A nanobody against the carrier domain of FogA

The starting design is a nanobody (VHH) of 112 residues that sits over a short loop, and the helices on either side of it, in the carrier domain of FogA, a highly reducing polyketide synthase from Aspergillus ruber. All structures and binding changes here are computed predictions, not measurements.

Target sequence: SLNAAILRLIKKRFSNLILMPLEQIDERKALPQFGVDSMIASEFRTWFYTVFKVDIPFLDLMSAQKSLEGLAVVVEGKL

Starting design: EVQLVESGGGLVQAGGSLRLSCVASGIIVSISFIAWYRQPPGNERDWVATIAERRTNYADSVKGRFTVSRDNAKNTLYLQMNSLEPEDTATYYCWDQDNEIWGQGTLVTVSS

Predicted starting complex, target first:
């Protein structure tokens, strides 16, 4: 599905940003649970815009309520 | 063809140190996402550490004791293991994420 393809891309980028293998990444966990800092969040935001033309606010990326799965839904909704 | 070959495993006493090597061919380690894993006897493979470009990350169980490094001229990764404990006994593998290729592994045995 389109959602699954978006999630796969998001997970792969996240894996490269935090240096954690894909199989270690539970897409349902909130991003702060992985120890994401402001530098990583900024790079991720830039990547979302570059790849999808979708701007994800920095505060959303640092939110205890946002997971990779949730981000895939947001991106799909704005395409 | 991508190949990863681990070496340097052996028997070491608790508290000791050992350095493992992972020699790569068919990829360039300096631009690759490569991880070290280990498989304790009778258990599943566990992630140990990752290196990609100039950044590294480690599992909590090995932070402060293990260090990943590389020698770009030799296209080789290293895992320096210090303060070894019997619980570190495992077959250690390197793994390339993009190609999904495992090495054959090198056995580390830590005796008490």
């Amino acid at each position: 599905s389109l959602n699954a393809a978006i999630l796969r891309l998001i997970k792969k980028r996240f894996s490269n940003l935090i240096l954690m293998p894909l199989e270690q990444i539970d897409e349902r966990k909130a991003l702060p649970q992985f120890g994401v800092d402001s530098m990583i969040a900024s790079e991720f935001r830039t990547w979302f815009y570059t790849v999808f033309k979708v701007d994800i606010p920095f505060l959303d990326l640092m939110s205890a309520q946002k997971s990779l799965e949730g981000l895939a839904v947001v991106v799909e909704g704005k395409l | 063809e991508v190949q990863l070959v681990e070496s340097g495993g052996g028997l070491v006493q608790a508290g000791g140190s050992l350095r493992l090597s992972c020699v790569a061919s068919g990829i360039i380690v300096s631009i690759s996402f490569i991880a070290w894993y280990r498989q304790p006897p009778g258990n599943e493979r566990d992630w140990v550490a990752t290196i990609a470009e100039r950044r590294t990350n480690y599992a909590d169980s090995v932070k402060g004791r293990f260090t990943v490094s590389r020698d770009n001229a030799k296209n080789t990764l290293y895992l320096q293991m210090n303060s070894l404990e019997p619980e570190d006994t495992a077959t250690y593998y390197c793994w390339d994420q993009d190609n999904e290729i495992w090495g054959q592994g090198t056995l580390v045995t830590v005796s008490s």

Residues are numbered sequentially along each chain, not by an antibody scheme. The target's loop consists of Leu19, Met20 and Pro21. The binder's Phe33, in CDR1, lies against this loop and the target's Asn16. From CDR2, Thr50, Arg55 and Asn57 surround the target's Leu19 and hydrogen-bond to the backbone of Leu19, Leu17 and Ile18, respectively.

The binder's framework residues Tyr37 and Trp47 meet the target's Pro21, with Tyr37 also hydrogen-bonding to Glu23 and Trp47 resting against Gln24. In CDR3, Gln97 hydrogen-bonds to the target's Ser15 and the backbone of Leu22, while Asp98 forms a salt bridge with Lys12.

All mutations are in the binder. Each design is built on and compared with the template, meaning the best design so far, which at first is the starting design.

Design 1. Is R55L predicted to favour or disfavour binding to the target?

Result: It disfavours binding. In the template, Arg55 of CDR2 hydrogen-bonds to the backbone of the target's Leu17 and lies against Leu19. With leucine, the model cannot place the binder reliably, so there are no new contacts to read. Leucine is a reasonable neighbour for another leucine, but it is shorter than arginine and its side chain cannot donate a hydrogen bond, which may explain the loss.

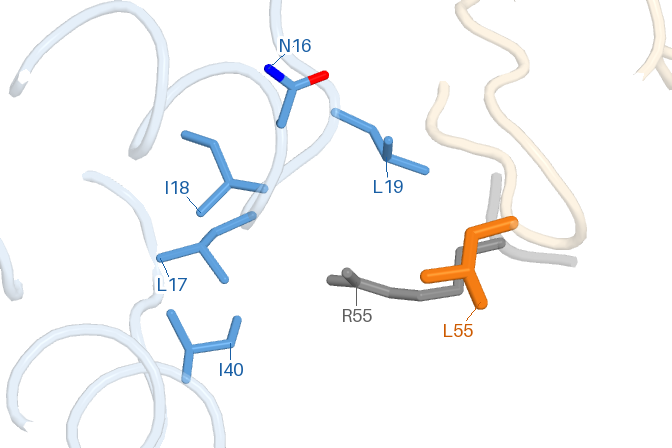
R55L near the target's Leu17, Ile18 and Leu19, with the old side chain in gray, the new one in orange and target residues in blue. Dashes in these pictures mark polar contacts in a single prediction; the text counts only contacts that most of the models share.

Design 2. What is the expected affinity change for the R55W + W95F variant?

Result: A large decrease. Arg55 again gives up its link to the target's Leu17 backbone, while Trp95 in CDR3 only grazes Pro21 to begin with. No dependable binding arrangement emerges. A rigid tryptophan probably cannot copy arginine's reach, but the smaller ring at position 95 may also do harm, and the effects cannot be separated.

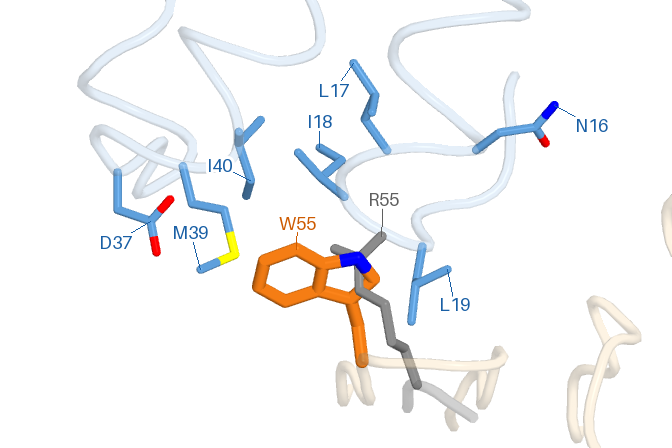
R55W beside the target's Leu17, Leu19 and Ile40.

Design 3. In the model, would S30R be a gain or a loss for binding?

Result: A gain. Position 30 lies in CDR1, and neither the serine nor the arginine keeps up any contact with the target, so the contacts do not explain the improvement. S30R is carried forward in the template.

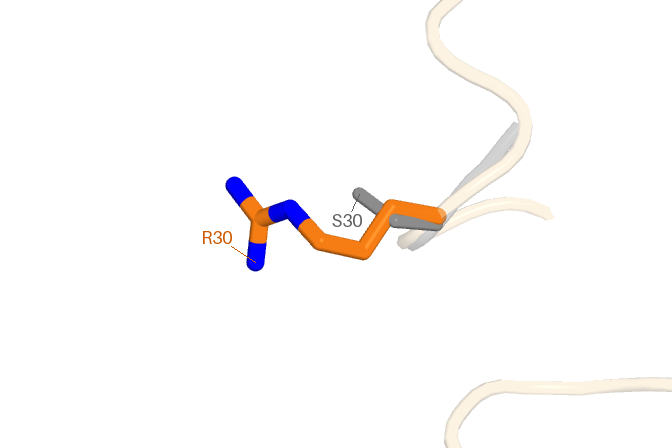
S30R, with no target residue close enough to be drawn.

Design 4. Predicted gain, loss or no change from F33N + N57M?

Result: A large loss. The template's Phe33 covers the target's Asn16, Leu19, Met20 and Pro21, and Asn57 hydrogen-bonds to the Ile18 backbone. The variant's position on the target is uncertain. Asparagine at 33 replaces a broad nonpolar face with a small polar group, and methionine at 57 has no side-chain donor. Either could be responsible.

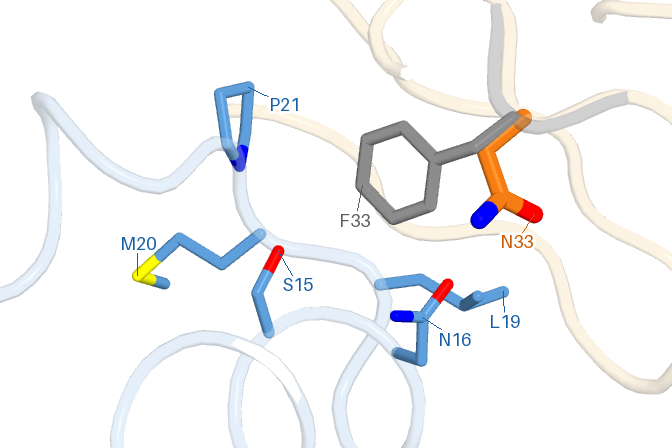
F33N, with the variant laid onto the template's pose, near the target's Asn16, Leu19, Met20 and Pro21.

Design 5. How does I28D + N57R look for predicted binding?

Result: Promising: binding improves. Arg57 in CDR2 keeps asparagine's hydrogen bond to the target's Ile18 backbone and its contact with Leu19, and now reaches Met20 too. Arginine suits such a spot because its long stem can lie along nonpolar residues while its tip donates hydrogen bonds. Position 28 in CDR1 has no lasting target contact as either isoleucine or aspartate. That makes N57R the easier explanation, though neither mutation is tried alone. Both join S30R in the template.

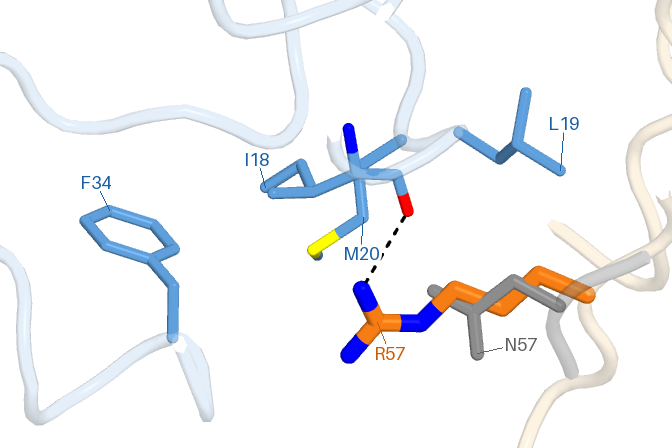
N57R beside the target's Ile18, Leu19, Met20 and Phe34.

Design 6. Does the model suggest that Q97V favours or disfavours binding?

Result: It strongly disfavours binding. Gln97 in CDR3 hydrogen-bonds to the target's Ser15 and the Leu22 backbone, and also rests against Leu22. With valine, the binder finds no convincing placement. Glutamine's amide can both donate and accept hydrogen bonds at the end of a flexible arm, and a short, branched hydrocarbon probably leaves those polar partners unserved.

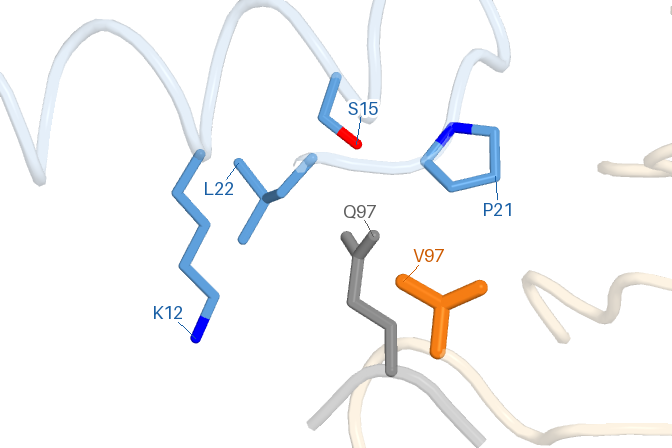
Q97V near the target's Lys12, Ser15, Pro21 and Leu22.

Design 7. What affinity change is expected from F33S + D98Q?

Result: A large decrease. Ser33 retains none of phenylalanine's contacts around the target's loop, and Gln98 loses the salt bridge that aspartate made with Lys12. The rest of the interface shifts as well. The binder's Tyr37 comes off Pro21, Gln97 trades its hydrogen bonds to Ser15 and Leu22 for a bond to Asn16, and Ala52 settles against Leu19. The new contacts apparently cannot make up for the old, although the share due to each mutation is unknown.

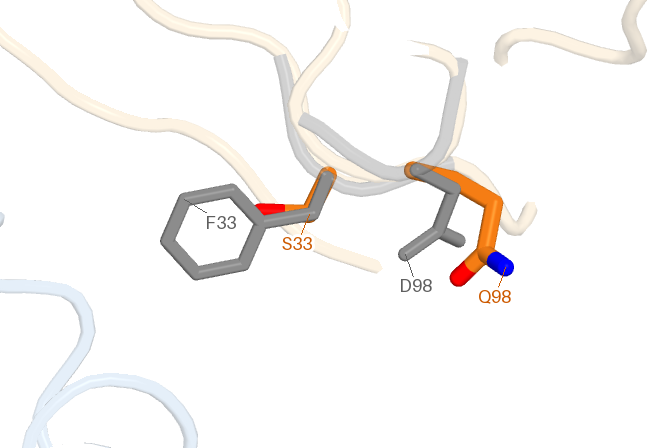
F33S + D98Q, with the old binder laid onto the new pose and no target residue close enough to be drawn.

Design 8. Would T56H + Q97V be a predicted gain or loss?

Result: A large loss. Thr56 in CDR2 only brushes the target's Leu19, whereas Gln97 ties CDR3 to Ser15 and Leu22. The model reaches no reliable complex. Q97V alone produces a large loss in design 6, so it is enough to account for this one, and little can be learned about histidine at 56.

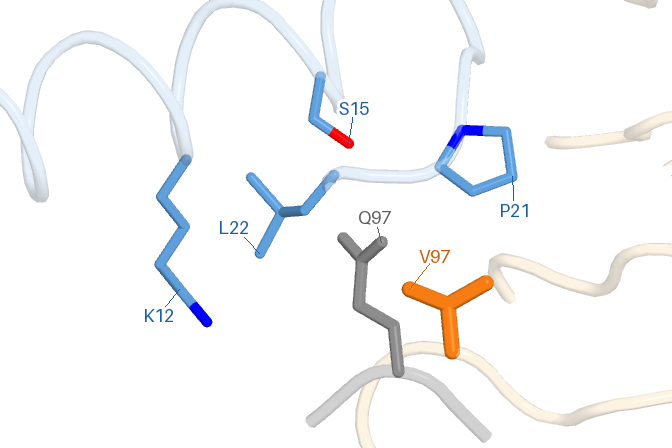
Q97V, here accompanied by T56H, near the target's Ser15 and Leu22.

Design 9. Gain, loss or no change in computed binding from F33A + R57N?

Result: A large loss, with no trustworthy placement of the binder. Alanine removes the ring that covers the target's loop, and R57N takes away the side chain that reaches Met20. Asparagine at 57 does hold the target's Ile18 backbone in the starting design, so suspicion falls mainly on F33A. That remains an inference, since the mutations come together.

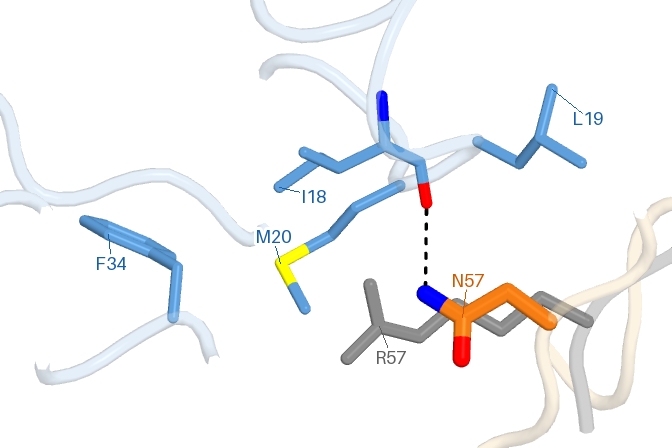
R57N near the target's Ile18, Leu19, Met20 and Phe34.

Design 10. How does A35E look for binding in the model?

Result: Very poor; binding deteriorates sharply. Ala35 of CDR1 makes only glancing contact with the target's Pro21, yet glutamate here leaves the binder without a well-defined position. A larger, charged side chain probably crowds the nonpolar loop and is costly to shield from water. A residue with little contact may still need to be small.

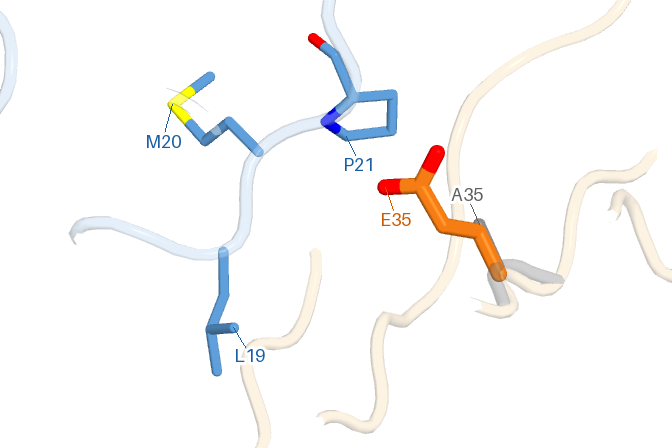
A35E, with the variant laid onto the template's pose, near the target's Leu19, Met20 and Pro21.

Design 11. Is R57W expected to favour or disfavour binding?

Result: It strongly disfavours binding. Arg57 bonds to the target's Ile18 backbone while lying along Leu19 and Met20, and the tryptophan variant cannot be positioned with confidence. Tryptophan has plenty of nonpolar surface and even a hydrogen-bond donor, but that donor is fixed in a bulky ring. It probably cannot meet the backbone as arginine or asparagine does.

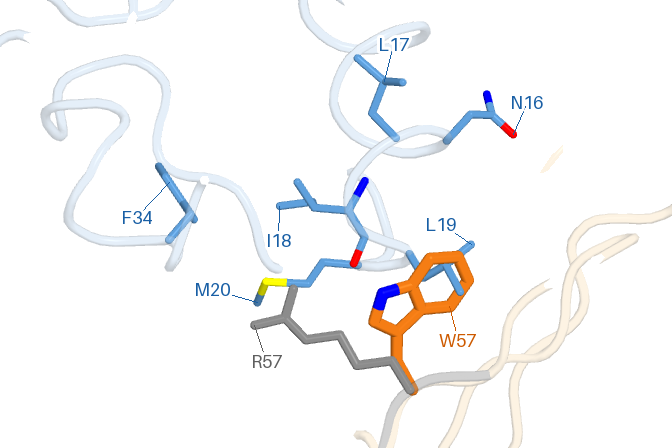
R57W, with the variant laid onto the template's pose, near the target's Ile18, Leu19, Met20 and Phe34.

Design 12. What is the expected affinity change for the A52V variant?

Result: None to speak of. Ala52 in CDR2 is just within reach of the target's Leu19, and valine makes fuller contact with it. Leu19 is already surrounded by binder side chains, so a little more nonpolar contact may add little. The template keeps alanine.

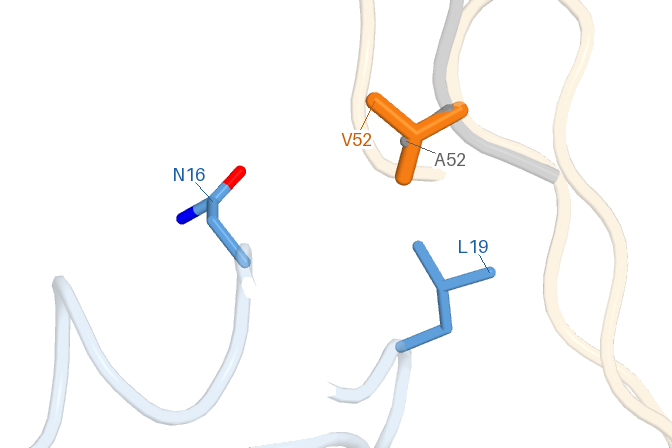
A52V beside the target's Asn16 and Leu19.

Design 13. Would T56I be a gain or a loss for modelled binding?

Result: Neither one. Threonine and isoleucine at this CDR2 position both just skim the target's Leu19. Exchanging a hydroxyl for more hydrocarbon seems to matter little at the edge of the interface, and the mutation is not kept.

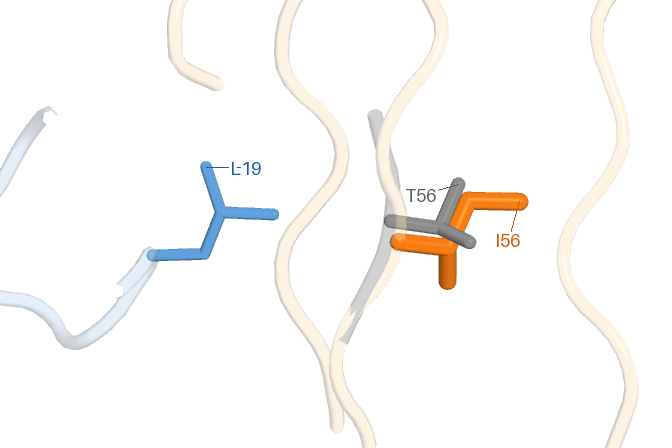
T56I near the target's Leu19.

Design 14. Predicted gain, loss or no change from I31T?

Result: No real change. Position 31 in CDR1 makes no consistent contact with the target as isoleucine or as threonine, so the more polar side chain has no evident interaction to make or break. The template stays as it is.

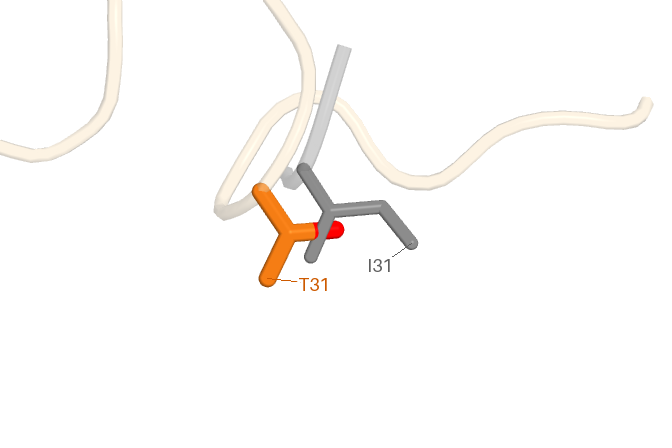
I31T, with no target residue close enough to be drawn.

Design 15. How does R57I look for predicted binding?

Result: Very poor; binding falls steeply. Isoleucine might seem a natural partner for the target's Leu19 and Met20, but its side chain cannot replace the hydrogen bond from Arg57 to the Ile18 backbone. The model settles on no credible arrangement. Together with R57W, this suggests that position 57 needs a well-placed donor more than extra nonpolar surface.

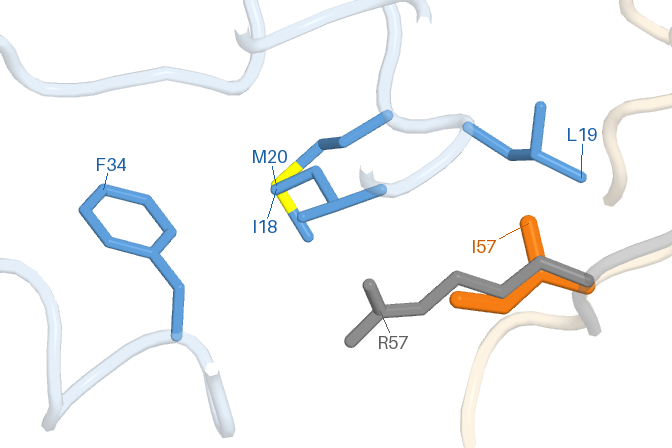
R57I near the target's Ile18, Leu19, Met20 and Phe34.

Design 16. Is T56L + Q97H predicted to favour or disfavour binding?

Result: It strongly disfavours binding, and the binder's placement becomes unreliable. Thr56 is marginal to the target's Leu19 and tolerates isoleucine, so Q97H is the likelier cause, though it is not tested alone. Histidine can form hydrogen bonds, but its ring may be unable to span the target's Ser15 and the Leu22 backbone as glutamine does.

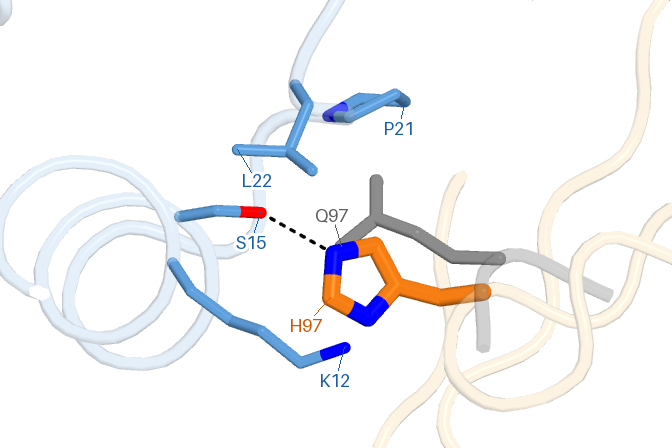
Q97H near the target's Lys12, Ser15, Pro21 and Leu22.

Design 17. What affinity change is expected for R57L + Q97E?

Result: A large decrease, with no clear binding geometry. Leucine at 57 lacks a side-chain donor for the target's Ile18 backbone. Glutamate at 97 has nearly glutamine's shape, but it carries a charge and normally only accepts hydrogen bonds, which may not suit the target's Ser15 and Leu22. Either mutation, or both, could explain the drop.

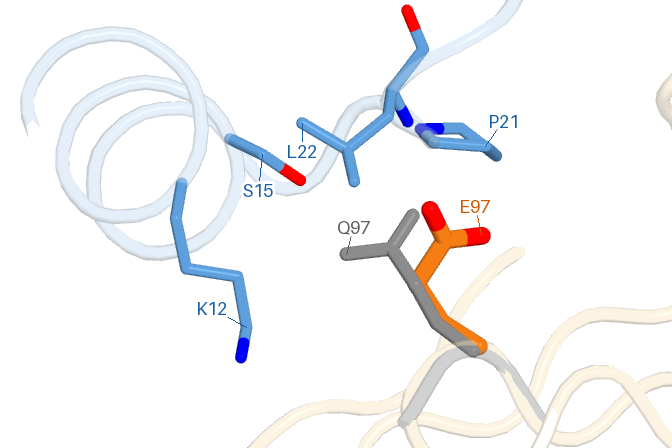
Q97E, with the variant laid onto the template's pose, near the target's Ser15 and Leu22.

Design 18. In the model, would A52K be a gain or a loss for binding?

Result: A gain. Where alanine hardly reaches the target's Leu19, Lys52 lies against both Leu19 and Asn16. Valine at this position engages only Leu19 and brings no benefit, so lysine's longer reach is a plausible reason for the difference. No salt bridge appears for its charged tip. A52K is carried forward.

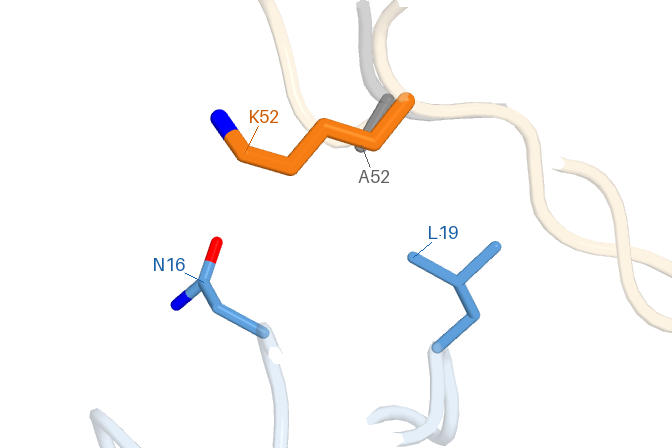
A52K beside the target's Asn16 and Leu19.

Design 18 is the best overall. It carries I28D + S30R + A52K + N57R and is predicted to bind far better than the starting design, although confidence in its modelled interface is only moderate. In this complex, the binder's Arg57 also hydrogen-bonds to the backbone of the target's Phe34.

Final design: EVQLVESGGGLVQAGGSLRLSCVASGIDVRISFIAWYRQPPGNERDWVATIKERRTRYADSVKGRFTVSRDNAKNTLYLQMNSLEPEDTATYYCWDQDNEIWGQGTLVTVSS

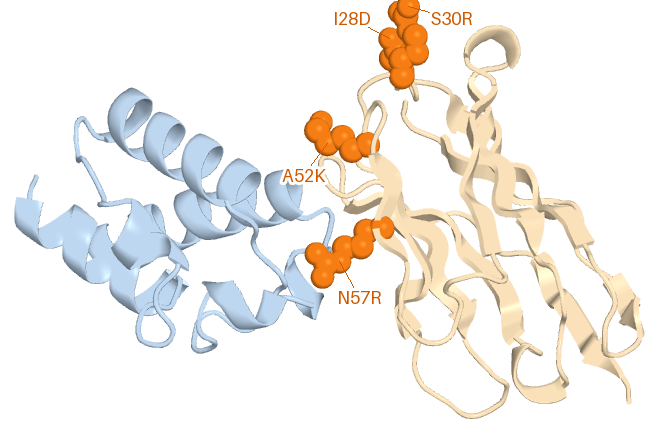
The whole final complex, with the target in pale blue, the binder in pale orange and the side chains that differ from the start as orange spheres.

The predictions favour a binder that covers the target's nonpolar loop, Leu19 to Pro21, and hydrogen-bonds to the exposed backbone around it. The cover comes from aromatic side chains: Phe33, supported by Tyr37 and Trp47. Every design that shrinks Phe33 fares much worse, though always alongside another mutation. The backbone bonds come from Thr50, Arg55 and Arg57, with asparagine also workable at 57. In CDR3, the predictions favour glutamine at 97 for the target's Ser15 and Leu22, and Asp98 supplies a charge partner for Lys12, although its value is not isolated.

At position 52, the model prefers a long lysine that reaches the target's Asn16. Arg30 helps for reasons the contacts do not reveal, Asp28 is retained without a separate test, and positions 31 and 56 tolerate threonine or isoleucine. The predictions argue against putting a large, charged residue in place of Ala35, and against trading the hydrogen-bonding side chains at 55, 57 or 97 for nonpolar or bulky aromatic ones, even where the neighbouring target surface looks nonpolar.